Designing a minibinder against a HicB-like antitoxin

The target is a HicB-like antitoxin domain-containing protein from a toxin-antitoxin system of the Terrabacteria group. The sequence shown may be one domain of it.

Target: MMKWRVVLEADAETGDWSVWCPELPGCVSAGETEEEALENIREAIALYLEPDPIELKSGAILREVSVG

Starting design, a 92-residue minibinder: SNNSLSSKEIIIKRAVKGVKIFKKMVKKALEEDDDDSGMSKEEKLRRLRRKHKKVGQKSLKLAEKYNSEDEEDEEKFIEEIEEFIEEALKEQ

This is the structural model for those sequences.
């Protein structure tokens, strides 16, 4: 099980929650409750880690490496 | 005087706001999509998930570009992220 650290911040005036994953830039979400924000950021992290399609120009090479 | 949030705090708050805007626009678009298009529900959901990732990344970039708490920066951020979302929702 891989864990990701997320930061939550409540807006005292609206009561909603902001959430983001500092280690994944652009991986942000929100929810009306803390629980909802956590659920949403879990989905956002999964989507963030999903590979995008790659189109290669002529002469480019695609390779895979393992880290860790 | 410096009674404002730091640039990093402003950037994060705006990036989150961009995603909040996206979620509202997606909900509205889904309520208006009642036709029997040739695209399956699962295919539509997969495309929306990919758009969410793109919107999060664009939202961060725009927040870094418009990184002060001036109303002008916030207005420009909102205008540009909404335009990006509208274009993204039209794509397959």
């Amino acid at each position: 099980m891989m864990k990701w650290r997320v930061v939550l911040e409540a807006d005292a005036e609206t009561g909603d929650w902001s959430v983001w994953c500092p280690e994944l830039p652009g991986c942000v979400s929100a929810g009306e409750t803390e629980e909802e924000a956590l659920e949403n950021i879990r989905e956002a992290i999964a989507l963030y880690l999903e590979p995008d399609p790659i189109e290669l120009k002529s002469g480019a090479i695609l390779r895979e490496v393992s880290v860790g | 005087s410096n009674n404002s949030l730091s640039s990093k705090e402003i950037i994060i708050k705006r990036a989150v706001k961009g995603v909040k805007i996206f979620k509202k626009m997606v909900k509205k678009a889904l309520e208006e999509d009642d036709d029997d298009s040739g695209m399956s529900k699962e295919e539509k959901l997969r495309r929306l998930r990919r758009k969410h990732k793109k919107v999060g990344q664009k939202s961060l970039k725009l927040a870094e570009k418009y990184n002060s708490e001036d109303e002008e920066d916030e207005e420009k951020f909102i205008e540009e992220i909404e335009e990006f979302i509208e274009e993204a929702l039209k794509e397959q």

The site spans strands, a helical face and nearby loops. On binder helix 1, I12 rests against target W20, while A15, V16 and V19 gather around target V28. Binder K13 and K20 form salt bridges with target E9 and D16. On binder helix 2, R49 lies against target L47, K53 engages target Y48 and D52, and L60 covers target P25 and G26.

All structures and outcomes here are computed predictions, plausible but untested by experiment. Each round mutates the best design so far, and residues belong to the binder unless marked as the target's.

Q: Round 1. Say whether G56Q raises predicted binding.

A: It doesn't; predicted binding is flat. G56, on helix 2, only grazes target G26. Glutamine also reaches target C27, V28, A44 and Y48, but just as lightly. Polar links appear from K20 to target D11 and from Q57 to target D52, while K53 loses its hold on target Y48, so gains and losses may cancel. The starting design stays.

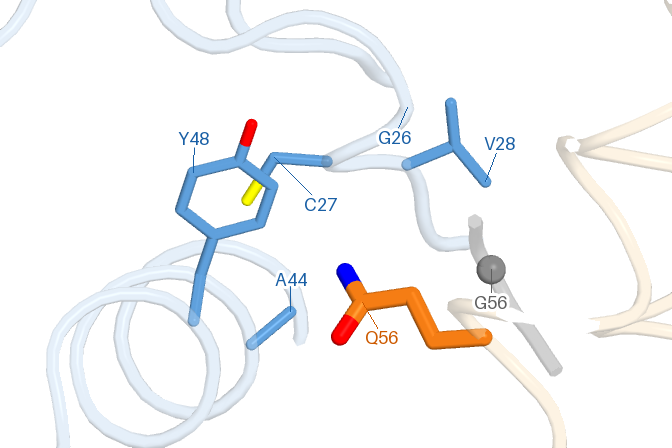
G56Q near target G26, C27, V28, A44 and Y48, with the old side chain gray, the new one orange and target residues blue. Only one of the repeated predictions is pictured each time, with dashes for its possible hydrogen bonds; some don't hold up in repeat predictions, and the text doesn't count them.

Q: Round 2. Does the K13E, K23Y, R49L, R50K variant retain less predicted affinity than the best design so far?

A: Yes, it is predicted to retain less, and is dropped. The variant has no reliable placement on the target, so its contacts are unknown. K13E puts a negative charge where lysine pairs with target E9, a plausible cost, but the four mutations cannot be separated.

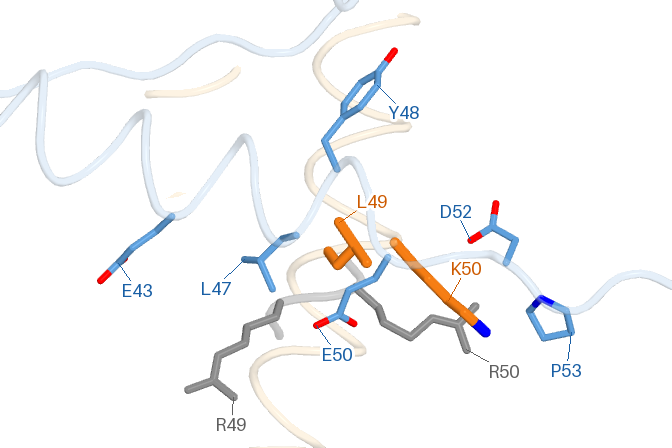
R49L and R50K with target E43, L47, Y48, E50 and D52.

Q: Round 3. Does the V16F, K23T, R50L, K53W variant represent an improvement in binding?

A: No, a predicted regression, and it is set aside. Beforehand, V16 nestles against target S18 and V28, while K53 hydrogen-bonds to the backbone of target Y48 and pairs with target D52. Large rings may disrupt both patches, though how this variant sits is uncertain.

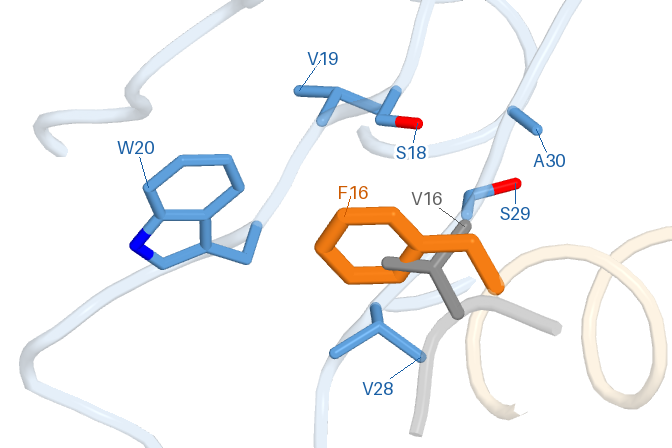
V16F with target S18, W20, V28 and A30.

Q: Round 4. Could you help me understand how I12M, K20Q, R50K and G56E affect recognition of the target?

A: Predicted recognition suffers, and none is kept. Glutamine lacks the charge for K20's salt bridge with target D16, and methionine changes the shape offered to target W20. Either could matter, but no dependable bound structure emerges to show it.

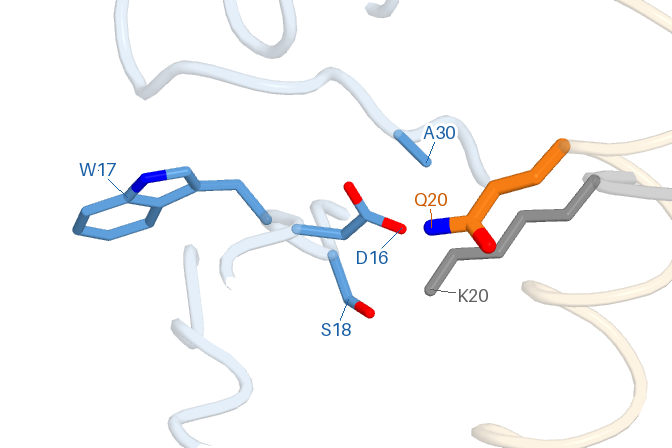
K20Q with target D16, W17, S18 and A30.

Q: Round 5. Predict the consequence of Q57L for target engagement.

A: Stronger engagement is predicted, and Q57L is carried forward. On helix 2, glutamine brushes target G26 and Y48; leucine keeps these light contacts and adds target P25. A nonpolar side chain may better suit the proline and tyrosine rings. Elsewhere, K23 gains a hydrogen bond to target S29, which could also contribute.

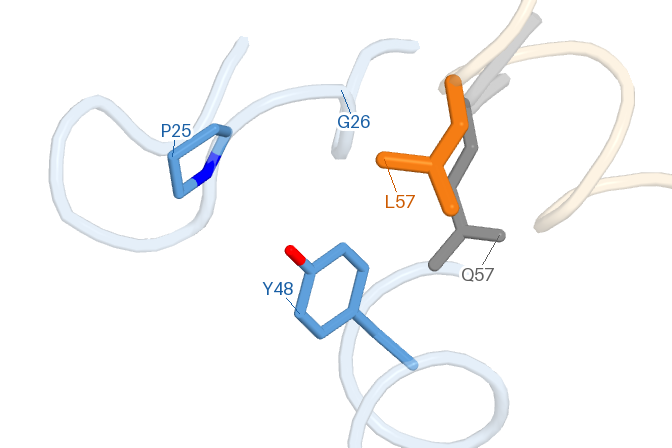
Q57L with target P25, G26 and Y48.

Q: Round 6. Say whether K23L with N67A raises binding.

A: It does in the prediction, and both are kept. On helix 1, K23's hydrogen bond to target S29 gives way to light leucine contacts with target S29, A30 and N40. R49 gains a hydrogen bond to target N40, and L57 settles against target Y48. Loop position 67 has no lasting target contact before or after, so K23L seems the likelier cause, though it is not isolated.

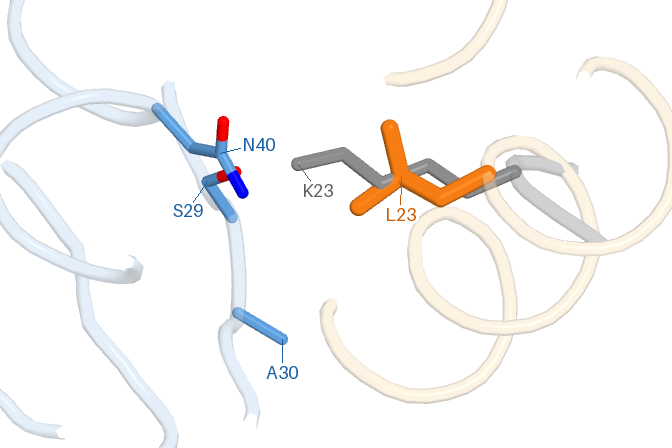
K23L with target S29, A30 and N40.

Q: Round 7. Does the A15V, L57M variant retain less affinity than the best design so far?

A: Yes, its predicted affinity is far lower, and it is discarded. Valine still meets target V28 and methionine still meets target Y48. Elsewhere, R49 loses its hydrogen bond to target N40 and L60 its packing against target G26, although K20 gains a hydrogen bond to target S18. The helices may shift, but the contacts at the mutated positions do not explain so large a loss.

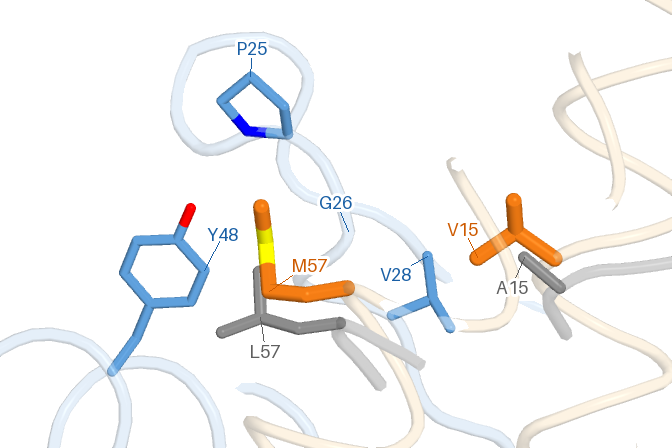
L57M and A15V with target P25, G26, V28 and Y48.

Q: Round 8. Does I12F represent an improvement in binding?

A: No, a large predicted regression, so isoleucine stays. I12 lies against target W20, whereas with phenylalanine the binder cannot be placed with any certainty. The larger, stiffer side chain may fit poorly with helix 1 as it stands in this design.

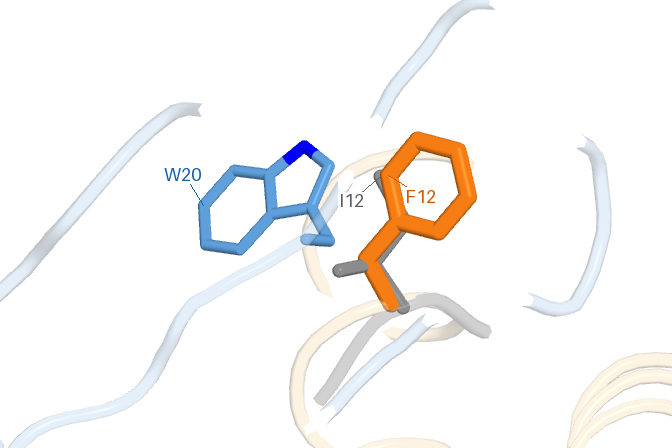
I12F with target W20.

Q: Round 9. I wonder what R50Y does to recognition of the target.

A: Modelled recognition suffers, and arginine stays. R50, on helix 2, forms a salt bridge with target E50 in the best design so far. Tyrosine instead hydrogen-bonds to that glutamate and lies against both it and target L47, while K20 gains a hydrogen bond to target S18. The new contacts apparently do not repay the lost charge pair.

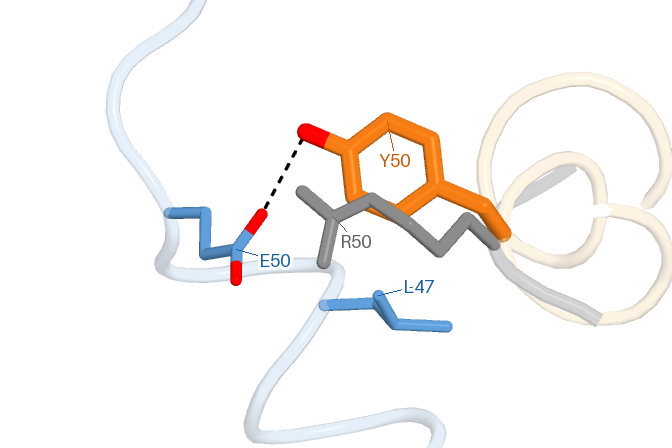
R50Y with target L47 and E50.

Q: Round 10. Predict the consequence of K8E, I12F, A15P and R49K for target engagement.

A: Predicted engagement is stronger, and all four are carried forward. F12 spans target W20 and P22, extending isoleucine's reach, and P15 keeps alanine's contact with target V28. K49 retains the salt bridge with target E43 but gives up arginine's packing there and its hydrogen bond to target N40. K13 regains its salt bridge with target E9. Against this, L57 loosens from target Y48, and position 8, previously free of steady contact, brings a like charge near target E9.

I12F alone fares badly in round 8, so its effect depends on its companions. Proline can bend a helix and might make room for the ring, but no variant tests that separately.

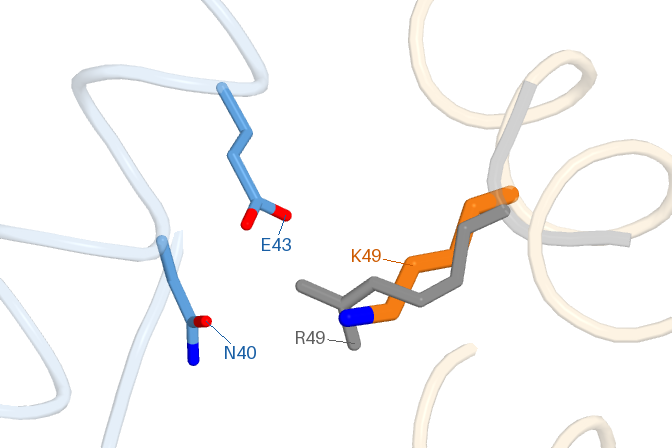
R49K with target N40 and E43.

Q: Round 11. Say whether combining P15A, L23K, K49R and K58H raises binding.

A: It doesn't; it lowers predicted binding sharply, and the set is rejected. Three mutations restore starting residues at positions facing target V28, S29 and E43, while K58 has no steady partner to lose. The new contacts are unresolved. As in round 8, F12 is paired with A15 and R49, which supports the idea that it needs P15, K49 or both.

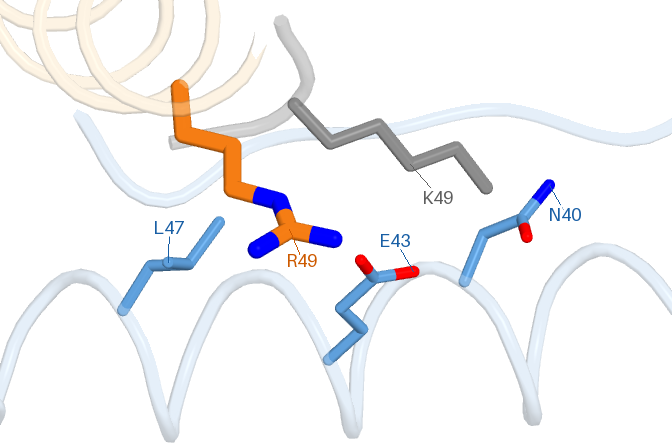
K49R with target N40, E43 and L47.

Q: Round 12. Does the L57F variant retain less affinity than the best design so far?

A: Yes, it is expected to retain far less, so leucine stays. L57 skims target P25, G26 and Y48, while the variant finds no convincing bound arrangement. Light contact need not mean spare room, and a rigid ring may be too bulky here.

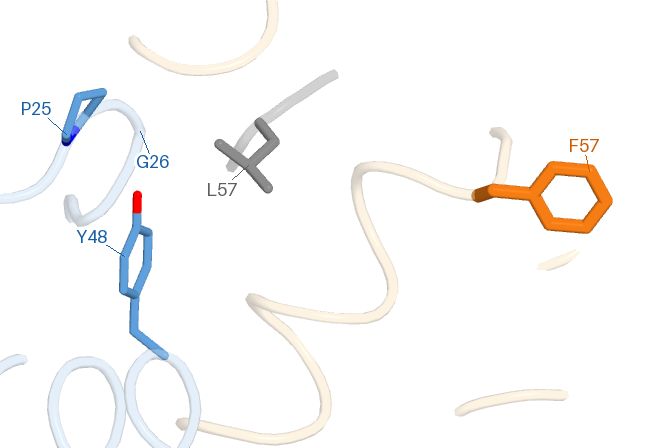
L57F laid onto the earlier design's pose, with target P25, G26 and Y48.

Q: Round 13. Does the F12Y, K53L variant represent an improvement in binding?

A: No, a large computed regression, and neither mutation is kept. F12Y adds a hydroxyl to the ring facing target W20 and P22. K53 lies along target Y48 and hydrogen-bonds to its backbone, a bond that leucine's side chain cannot make. That loss is a plausible cause, but the variant's placement is unreliable and two things change at once.

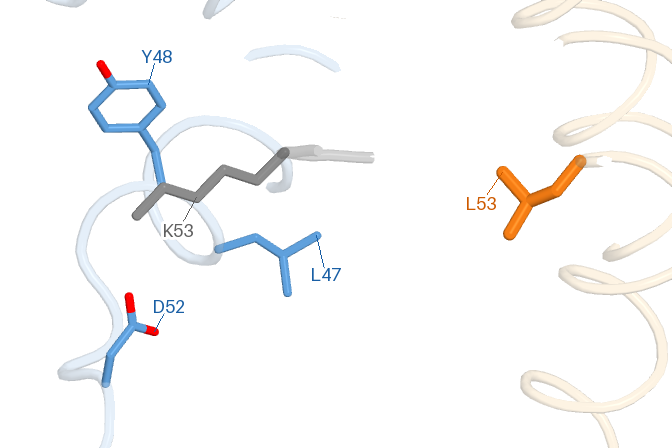
K53L laid onto the earlier design's pose, with target L47, Y48 and D52.

Q: Round 14. Could you explain how V16L, K20V, G56Y and L57Y affect recognition?

A: Predicted recognition suffers greatly, and the variant is dropped. No trustworthy complex emerges. Three mutations add bulk, at position 16 against target S18 and V28 and at positions 56 and 57 beside target G26, while K20V shortens the side chain reaching target A30. Crowding is a reasonable guess, with no single mutation identifiable as the cause.

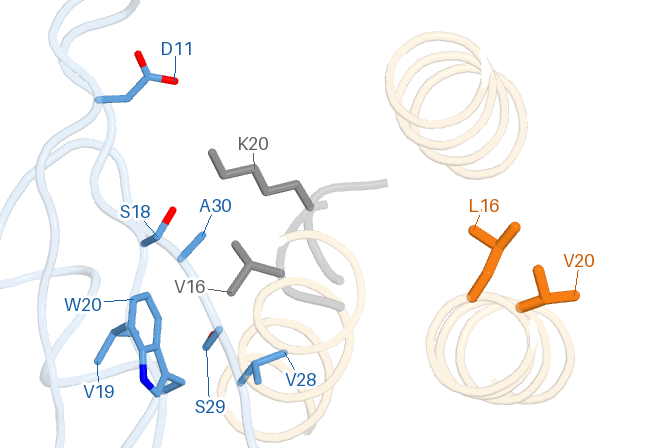
V16L and K20V laid onto the earlier design's pose, with target S18, W20, V28 and A30.

Q: Round 15. Predict the consequence of F12Y with L57Q for target engagement.

A: Probably no change in modelled engagement, so the best design so far stands. Tyrosine covers target W20 and P22 as phenylalanine does, and glutamine stays near target G26 and Y48 but loses target P25. Tyrosine's tolerance here points toward K53L as the problem in round 13. Leucine's advantage from round 5 may be smaller in this setting, or offset by tyrosine.

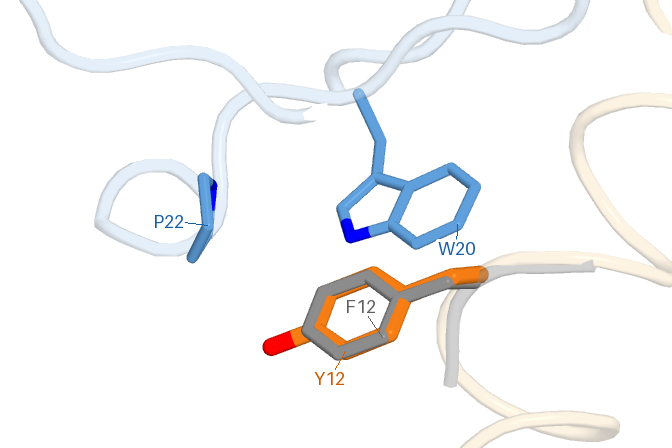
F12Y with target W20 and P22.

Q: Round 16. Say whether K20R raises binding.

A: It doesn't; computed binding is about level, and lysine stays. Arginine keeps the helix 1 contact with target A30 and adds hydrogen bonds to target S18 and the backbone of target W17. Such bonds replace ones to water, which may explain why they bring no clear gain.

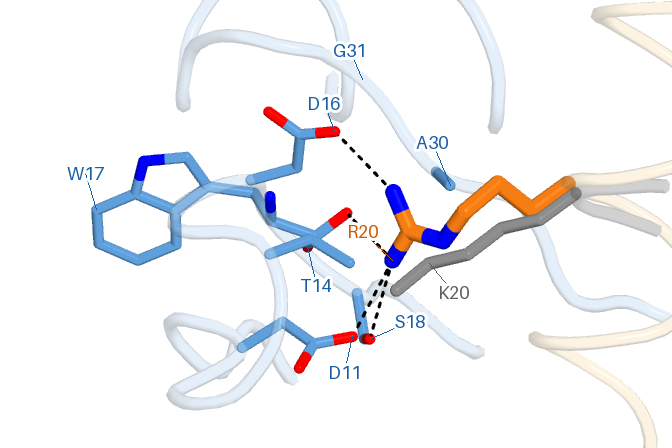
K20R with target D16, W17, S18 and A30.

The overall best is the round 10 design, which carries K8E, I12F, A15P, K23L, R49K, Q57L and N67A. It is predicted to bind far better than the start, and its interface is modelled with confidence.

Final design: SNNSLSSEEIIFKRPVKGVKIFLKMVKKALEEDDDDSGMSKEEKLRRLKRKHKKVGLKSLKLAEKYASEDEEDEEKFIEEIEEFIEEALKEQ

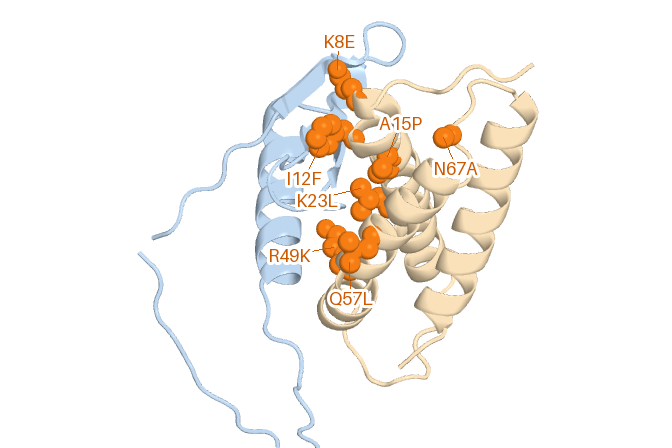
The whole final complex, with the target pale blue, the binder pale orange and side chains that differ from the start as orange spheres.

On helix 1, the predictions favor compact nonpolar residues around target V28, supplied by P15, V16 and V19. Phenylalanine or tyrosine at position 12 suits target W20 and P22, though only in designs that also carry E8, P15 and K49. K13 offers a positive charge to target E9, lysine or arginine at position 20 reaches target A30, and leucine appears to suit position 23.

On helix 2, they favor positive residues at positions 49 and 50, facing target E43 and E50. H52 and K53 hydrogen-bond to the target backbone at V28 and Y48, and L60 covers target P25 and G26. Position 57 takes leucine, with glutamine tolerated alongside Y12.

The predictions argue against phenylalanine at position 57, tyrosine at 50, and F12 without its companions. Less certainly, since these come only in combinations, they disfavor enlarging V16, replacing K53, reversing the charge of K13, and pairing A15V with L57M.